# Side-chain swaps in a minibinder against a VOC domain protein

The surface covered by the binder was mostly helical, with a few adjoining loops, and mixed aromatic side chains with histidines and other polar groups. It belonged to a VOC domain-containing protein from Alphaproteobacteria, and the 78-residue minibinder lay against it with a sheet of strands. All structures and binding effects here were computed, not measured, and may be mistaken.

Target sequence: MAEGDKGDIRTDDKVWYENFVENYLPKEQDRIGPGSAPKPEALIHVSIGTDENFEKMVDFYVKFFNCTVTNYRDKRAEGKDGGRACFLSFDDFDHRFALLERRGGKRATGRAGIAHAAFRYRSLKDLVALFRQAKAWGIPLAHSINHGQSTSFYYHDPDGNEIETYIDNFDTPQECTHFKHWFQYRPGLDYDMSAGAFNAENMCKLVDEGYDEKFLRDRDNVIKLKAEGKL

Starting binder sequence: MSKVSSLAGKMEFEGKEVYYYIYRKGKYIFAPLLIEGEFYNVSLDLEEDSIFFFRVPEEDRDFVRRVFEEVLRRYLEA

Folding the sequences together gives this model.
Amino acid sequence: MAEGDKGDIRTDDKVWYENFVENYLPKEQDRIGPGSAPKPEALIHVSIGTDENFEKMVDFYVKFFNCTVTNYRDKRAEGKDGGRACFLSFDDFDHRFALLERRGGKRATGRAGIAHAAFRYRSLKDLVALFRQAKAWGIPLAHSINHGQSTSFYYHDPDGNEIETYIDNFDTPQECTHFKHWFQYRPGLDYDMSAGAFNAENMCKLVDEGYDEKFLRDRDNVIKLKAEGKL
Amino acid sequence: MSKVSSLAGKMEFEGKEVYYYIYRKGKYIFAPLLIEGEFYNVSLDLEEDSIFFFRVPEEDRDFVRRVFEEVLRRYLEA
Repeated sequence: MAEGDKGDIRTDDKVWYENFVENYLPKEQDRIGPGSAPKPEALIHVSIGTDENFEKMVDFYVKFFNCTVTNYRDKRAEGKDGGRACFLSFDDFDHRFALLERRGGKRATGRAGIAHAAFRYRSLKDLVALFRQAKAWGIPLAHSINHGQSTSFYYHDPDGNEIETYIDNFDTPQECTHFKHWFQYRPGLDYDMSAGAFNAENMCKLVDEGYDEKFLRDRDNVIKLKAEGKL
Repeated sequence: MSKVSSLAGKMEFEGKEVYYYIYRKGKYIFAPLLIEGEFYNVSLDLEEDSIFFFRVPEEDRDFVRRVFEEVLRRYLEA
């Protein structure tokens, strides 16, 4: 049975070779320069500047991510220049977020900058539970989509920063990488990425009805369920 | 291990034309392969010393393994 073969597939060796091996990867001369640097061990925390929404931002990050406030400072209460800072964590690290009040600062209106931050959850049940609780708090979903290697629900914080909550659709990073090759780099494949978009309320219903999570994480099943009017 | 992060190329293997890309990511070496128009997707887990076939038909795996092993040899010697 041919699994995962859902788009137009071209077997033209020249197109594959040009699009994947010769044209997709940056050439050596487009890099900063020769040499190498050590790899970081991890991405540890984000620091977010905010102004008029400082209290709303603290409330959002505490509730949405179920964080503990690990440190708080108010420089003006200490007789110094500056604003407030709130440090938050949802695990055993010192902080995962630092919310920094920057009086008079405004979010840039352009599309440049960090597009979003992504947070992994353990299961689709967790993503659905968060979606329901966020809705009850009046935090609207921006959109939800099966990317193939991952299933994601997107939101915005009070300042409009994009937040991705997601799960891996496969049990290993190896499989996720393989799916990306299969899905995104096959010759002649003009794959409609938006086909994986789904209605979050319908996903909630399927989870409640006891559909297997592995079944619901499979992008082919998502597309089929959408065509049947069930997702 | 290999001196390069990735290697791309083409070769003839057992009478078939093969286009390949091969690279290391963490404990894995991945190789997307195009063999006479058919796409194949394999990797080596360096910790388990095992080859993983992603959606490769069972009947093709022996041949694809041999292709991967030659591509891997080129990568490691590059």

Each round made swaps in the parent, the best design up to that point, and was compared with it.

## 1. E17T+Y21K+P32I

After E17T+Y21K+P32I, the binder was predicted to hold the target more tightly than the parent did. Binder P32, on strand 3, had only grazed target H181, whereas isoleucine packed against target F20, H181 and Y185. A branched hydrocarbon plausibly suited these rings, and proline is a poor fit for most strands.

On strand 2, K21 lay against target L25 instead of F20 and V21, and position 17 had no lasting contact either way. The pose also shifted, and binder A8 left target V21, so no single swap could take the credit. All three were carried forward.

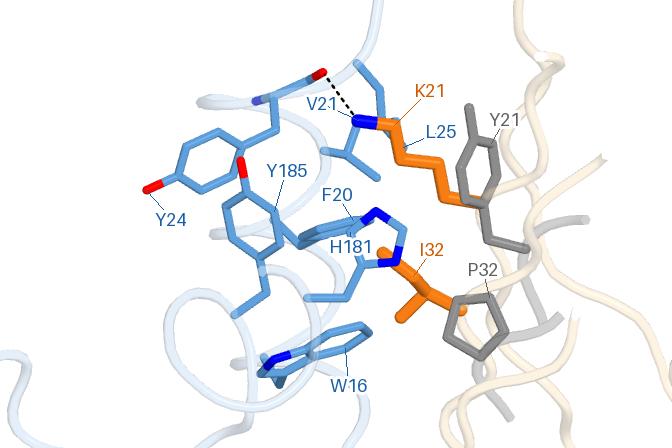
Y21K and P32I near target F20, V21, L25, H181 and Y185, with old side chains gray, new ones orange and target residues blue. Throughout, dashed lines are the polar contacts of just the one model drawn; the text follows the consensus of the predictions, so the two can differ.

## 2. F30K+F54Q

The F30K+F54Q variant was predicted to engage the target far less strongly than the parent, and it could not be placed with confidence. Binder F30, on strand 3, had rested on target Q174, T177, H178 and H181. F54, on strand 5, had met target F170, H178, F179 and W182. Replacing both rings with flexible polar chains probably removed much of the nonpolar packing. The parent stayed.

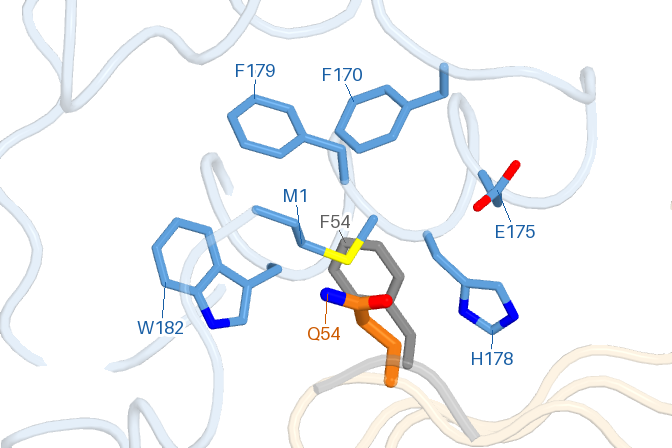
F54Q laid onto the parent's pose, near target F170, H178, F179 and W182.

## 3. K3R+F39T

The K3R+F39T variant was no different from the parent in predicted binding. Binder F39, on strand 4, had spread across target W16, H181, W182, Y185, R186 and P187, while threonine reached only W16 and P187. In a binder loop, R3 lost the lysine's faint contact with target I32. The contacts did not explain why so much packing could go at no apparent cost. Neither swap was kept.

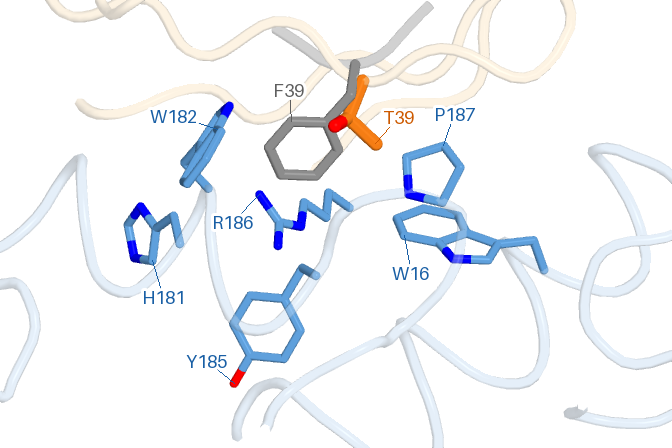
F39T among target W16, H181, W182, Y185, R186 and P187.

## 4. Y28F+E36D+F39L+R55K

With Y28F+E36D+F39L+R55K, the design ranked below the parent in predicted binding. Binder F28 still lay on target Q174, but D36 lost the backbone hydrogen bond that E36 had made to target D13. L39 retained only target Y185, R186 and P187, K55 kept target W182 but left F179, and the pose moved. Since threonine had been tolerated at 39, the loop swaps at 36 and 55 may have mattered more than losing that ring. The set was dropped.

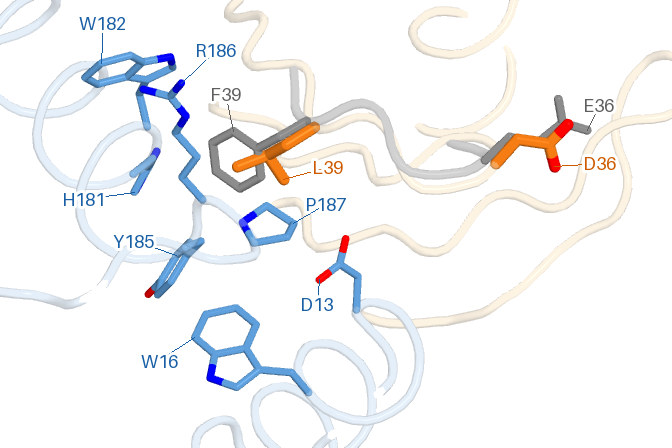
F39L and E36D beside target D13, W182, Y185, R186 and P187.

## 5. K21Y+N41S

After K21Y+N41S, the modelled binder gripped the target more tightly than the parent did. The restored tyrosine packed on target F20 as well as L25, offering a broad ring in place of lysine's narrow chain. On strand 4, N41 had hydrogen-bonded to the backbone of target H178, whereas serine bonded to H178 and H181. Its short hydroxyl seemed well placed for these histidines. Binder A8 also settled against target Y17. Either swap could have driven the gain, and both entered the parent.

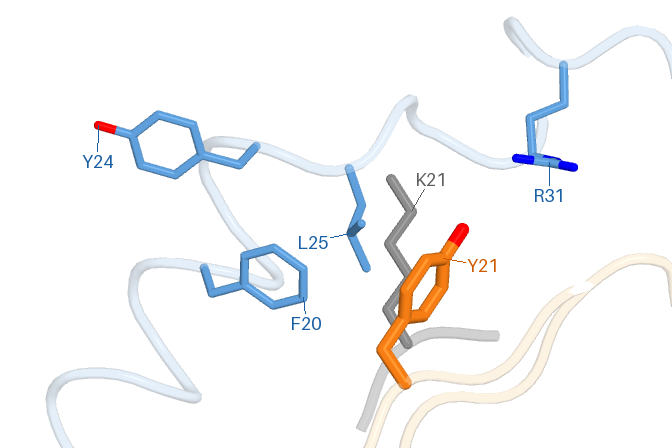
K21Y next to target F20, Y24, L25 and R31.

## 6. S43T+R55L

The S43T+R55L variant was expected to engage the target much less strongly than the parent, and no reliable pose emerged. Binder S43, on strand 4, had hydrogen-bonded to target Q174 and H178. Threonine keeps the hydroxyl, but its extra methyl may have crowded the site. Leucine at 55 lacked the long chain and flat, charged tip with which arginine could lie against target F179 and W182. Both swaps were discarded.

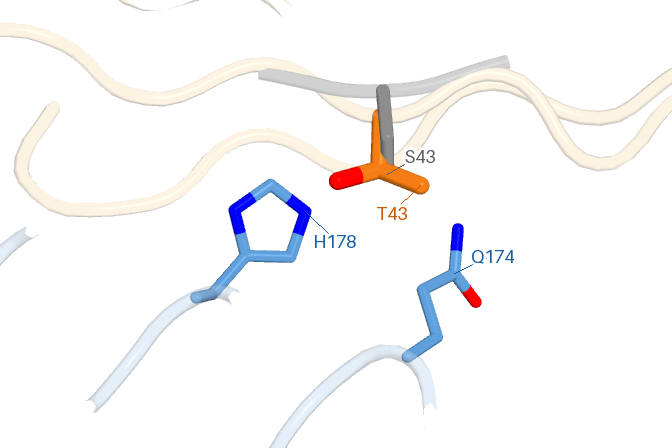
S43T laid onto the parent's pose, beside target Q174 and H178.

## 7. F30E+F54L

The F30E+F54L variant was a far weaker predicted binder than the parent, with no dependable placement on the target. Glutamate put a charge where binder F30 had covered the target helix from Q174 to H181. Leucine kept position 54 hydrophobic but offered no flat face to target H178, F179 and W182. As in round 2, both rings went together, leaving their separate roles unresolved. The parent was retained.

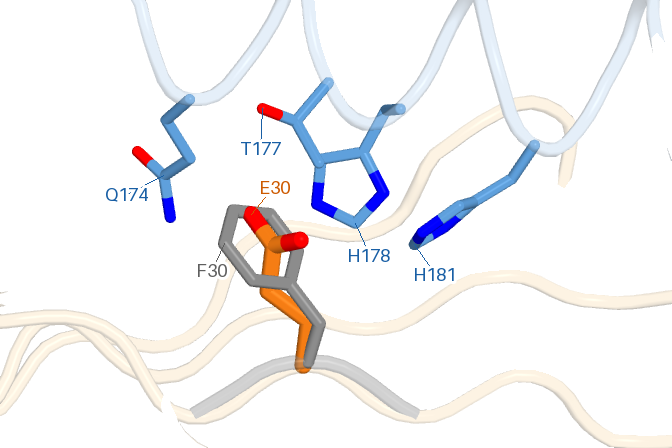
F30E laid onto the parent's pose, facing target Q174, T177, H178 and H181.

## 8. A8G+F39D

With A8G+F39D, the design fell far below the parent in predicted binding. Aspartate formed a salt bridge with target R10 but abandoned the patch around target W182, Y185 and P187. Given the result with threonine, a charge beside that patch was a likelier problem than small size. On strand 1, glycine only brushed target Y17 and V21, where alanine had packed on Y17, and it may also have loosened the strand. Neither swap went forward.

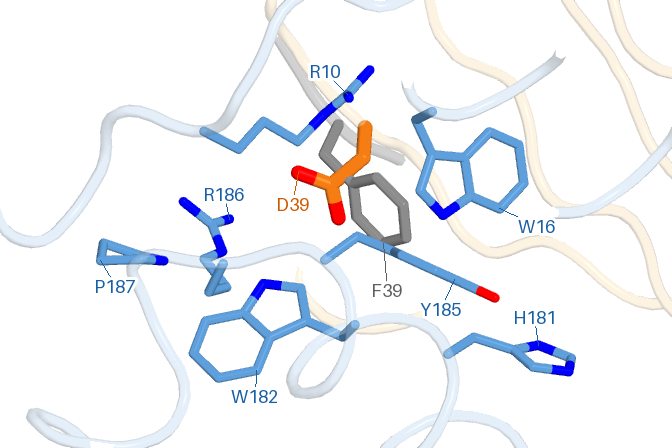
F39D with target R10, W182, Y185, R186 and P187.

## 9. Y28G+F39Y+S41N+D45M

After Y28G+F39Y+S41N+D45M, the binder was predicted to hold on far more loosely than the parent, and its position became uncertain. Glycine removed the strand 3 ring that had lain on target Q174. Tyrosine added a hydroxyl near target W182 and Y185, and asparagine replaced the serine bonded to target H178 and H181, although earlier parents had accommodated it. Binder D45 had made no lasting contact. The cause could not be singled out, and the parent stood.

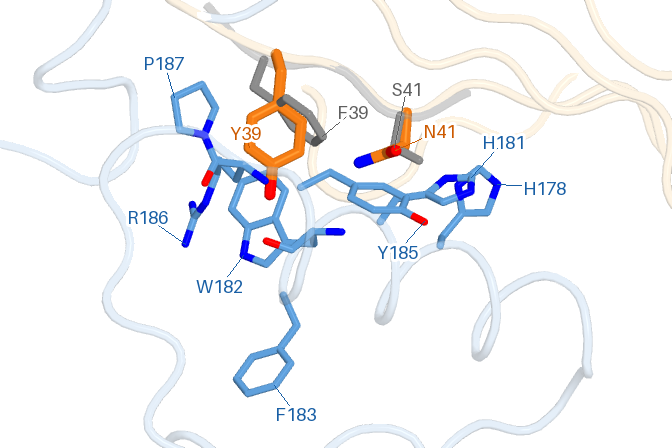
F39Y and S41N laid onto the parent's pose, near target H178, H181, W182 and Y185.

## 10. S5Q+K10E

The S5Q+K10E variant engaged the target more strongly than the parent in the prediction. Binder S5, in a loop, had hydrogen-bonded to target R31, while glutamine merely skimmed target I32 and P34. On strand 1, E10 came lightly against target Y17, where lysine had made no steady contact. These marginal contacts did not account for the gain. Both swaps were carried forward.

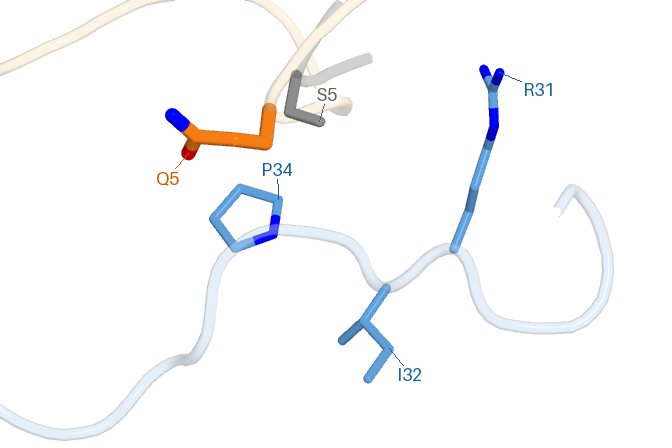
S5Q near target R31, I32 and P34.

## 11. M1L+M11I+K25Q+I35V

The M1L+M11I+K25Q+I35V variant was a stronger predicted binder than the parent. On strand 2, Q25 preserved the hydrogen bond to target T177 without lysine's charge or its packing there. Binder positions 1 and 11 still lacked steady contacts, and V35 grazed target D13 as isoleucine had. The interface offered no clear explanation, though the strand-favoring isoleucine at 11 might have steadied the fold. This variant became the parent.

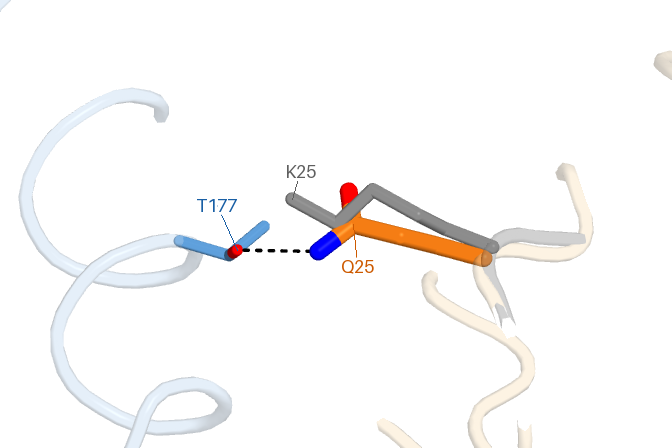
K25Q beside target T177.

## 12. S6Q+Y19W+Y21V+V42Q

With S6Q+Y19W+Y21V+V42Q, the design ranked far beneath the parent as a predicted binder. Binder W19 still met target D13, K14 and Y17, V21 still met target F20 and L25, and Q42 stayed at the fringe of target H178. Q6 gained packing on target L25 and P26 and a hydrogen bond to the P26 backbone. Elsewhere, binder E36 reached target R10, while binder I32 lost target Y185. Such modest changes hardly explained the drop, though the resized strand 2 side chains may have fitted less closely. Nothing was kept.

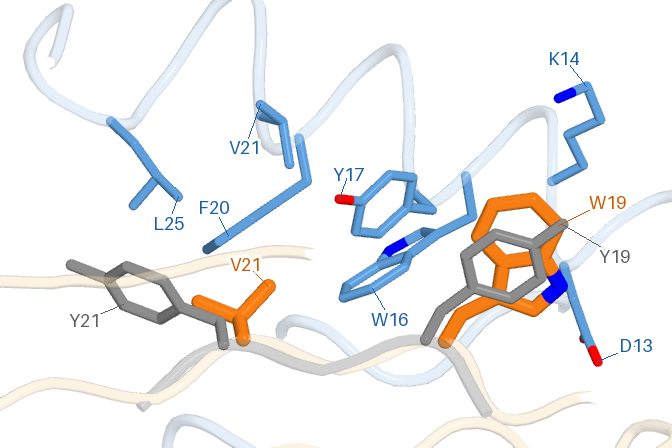
Y19W and Y21V against target D13, K14, Y17, F20 and L25.

## 13. Q25E+Y28E+F30Y+D45P

After Q25E+Y28E+F30Y+D45P, the binder's computed hold was much looser than the parent's. Binder E25 lost the hydrogen bond to target T177, while E28 and Y30 kept their predecessors' partners. P45 lost a light touch on target Q174 and, lacking a backbone NH, may have distorted strand 4. Binder F52 left target E175, and R55 left target F179 while forming a salt bridge with target D220. The added glutamates may also have been unwelcome near E175. The parent remained.

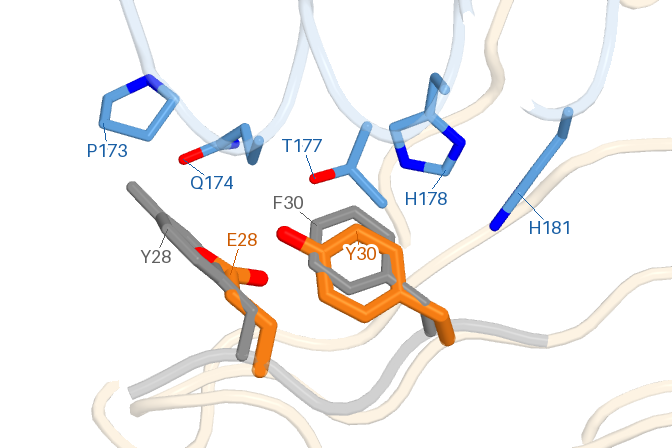
F30Y and Y28E along target Q174, T177, H178 and H181.

## 14. K3R+F54I

The K3R+F54I variant was modelled as engaging the target far less strongly than the parent. Isoleucine at 54 reached only target H178, losing F179 and W182, and neighboring binder R55 also came off F179. R3 gave up just a glancing contact with target P34. Because K3R had been part of a neutral pair in round 3, the missing ring was the likelier cause. Neither swap was adopted.

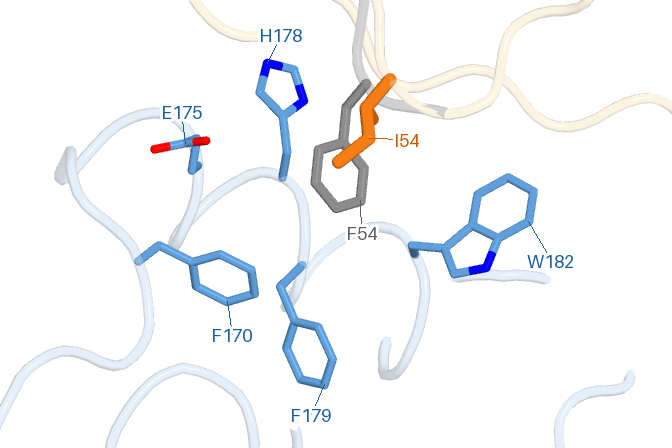
F54I facing target H178, F179 and W182.

## 15. Y21F+L34R

The Y21F+L34R variant was a weaker binder than the parent by prediction. On strand 3, R34 kept leucine's contacts with target D13 and W16 but lost P187. It added a salt bridge to D13 and hydrogen bonds to the backbone of target I9 and R10. Binder F21 and Y19 both gained target W16, while binder G9 lost its backbone bond to target Y17 and F39 left P187. The new polar bonds may not have repaid the cost of stripping water from arginine. Both swaps were dropped.

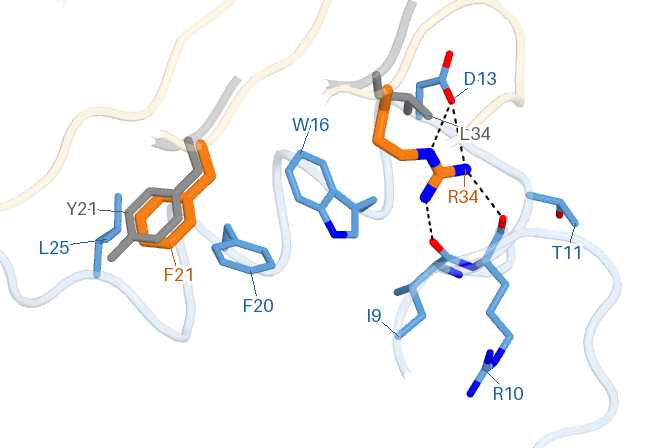
L34R and Y21F near target I9, R10, D13, W16, F20 and L25.

## 16. V4A+L34V

With V4A+L34V, the design ranked alongside the parent in predicted binding. Valine at 34 still packed on target D13 and W16 but fell short of P187, suggesting that this contact was dispensable with a nonpolar side chain. In the binder's opening loop, A4 lost a faint touch on target P34. The parent was kept.

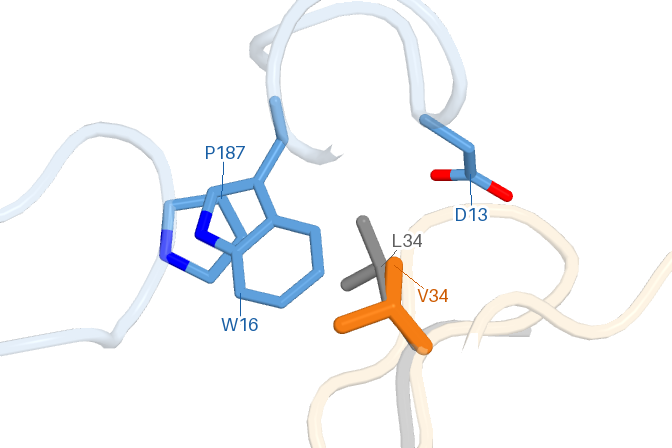
L34V beside target D13, W16 and P187.

## The best design

The round 11 variant was the best overall, with a confidently modelled interface and far better predicted binding than the start. It carried M1L+S5Q+K10E+M11I+E17T+K25Q+P32I+I35V+N41S, with position 21 back at tyrosine.

Final binder sequence: LSKVQSLAGEIEFEGKTVYYYIYRQGKYIFAILLVEGEFYSVSLDLEEDSIFFFRVPEEDRDFVRRVFEEVLRRYLEA

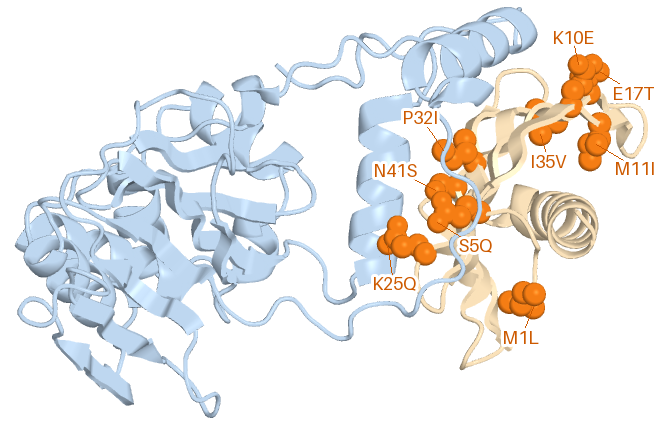
The final complex, with the target pale blue, the binder pale orange and side chains that differ from the start as orange spheres.

## What this target wants

The predictions favored aromatic cover for the target helix from Q174 to W182, supplied by binder Y23, Y28, F30, F52 and F54, with R55 lying against target F179 and W182. The case was clearest for F54, although no swap was tested alone. Among these rings, they favored serines at binder 41 and 43 for hydrogen bonds to target Q174, H178 and H181, and glutamine at 25 for target T177.

Toward the target's N-terminal helix, the favored binder residues were tyrosines at 19 and 21, isoleucine at 32 and leucine or valine at 34. Position 39 tolerated threonine as well as phenylalanine. The predictions argued against removing the ring at 54 or putting charges at 30, 34 or 39, and every variant that gained a salt bridge still bound more weakly in the model.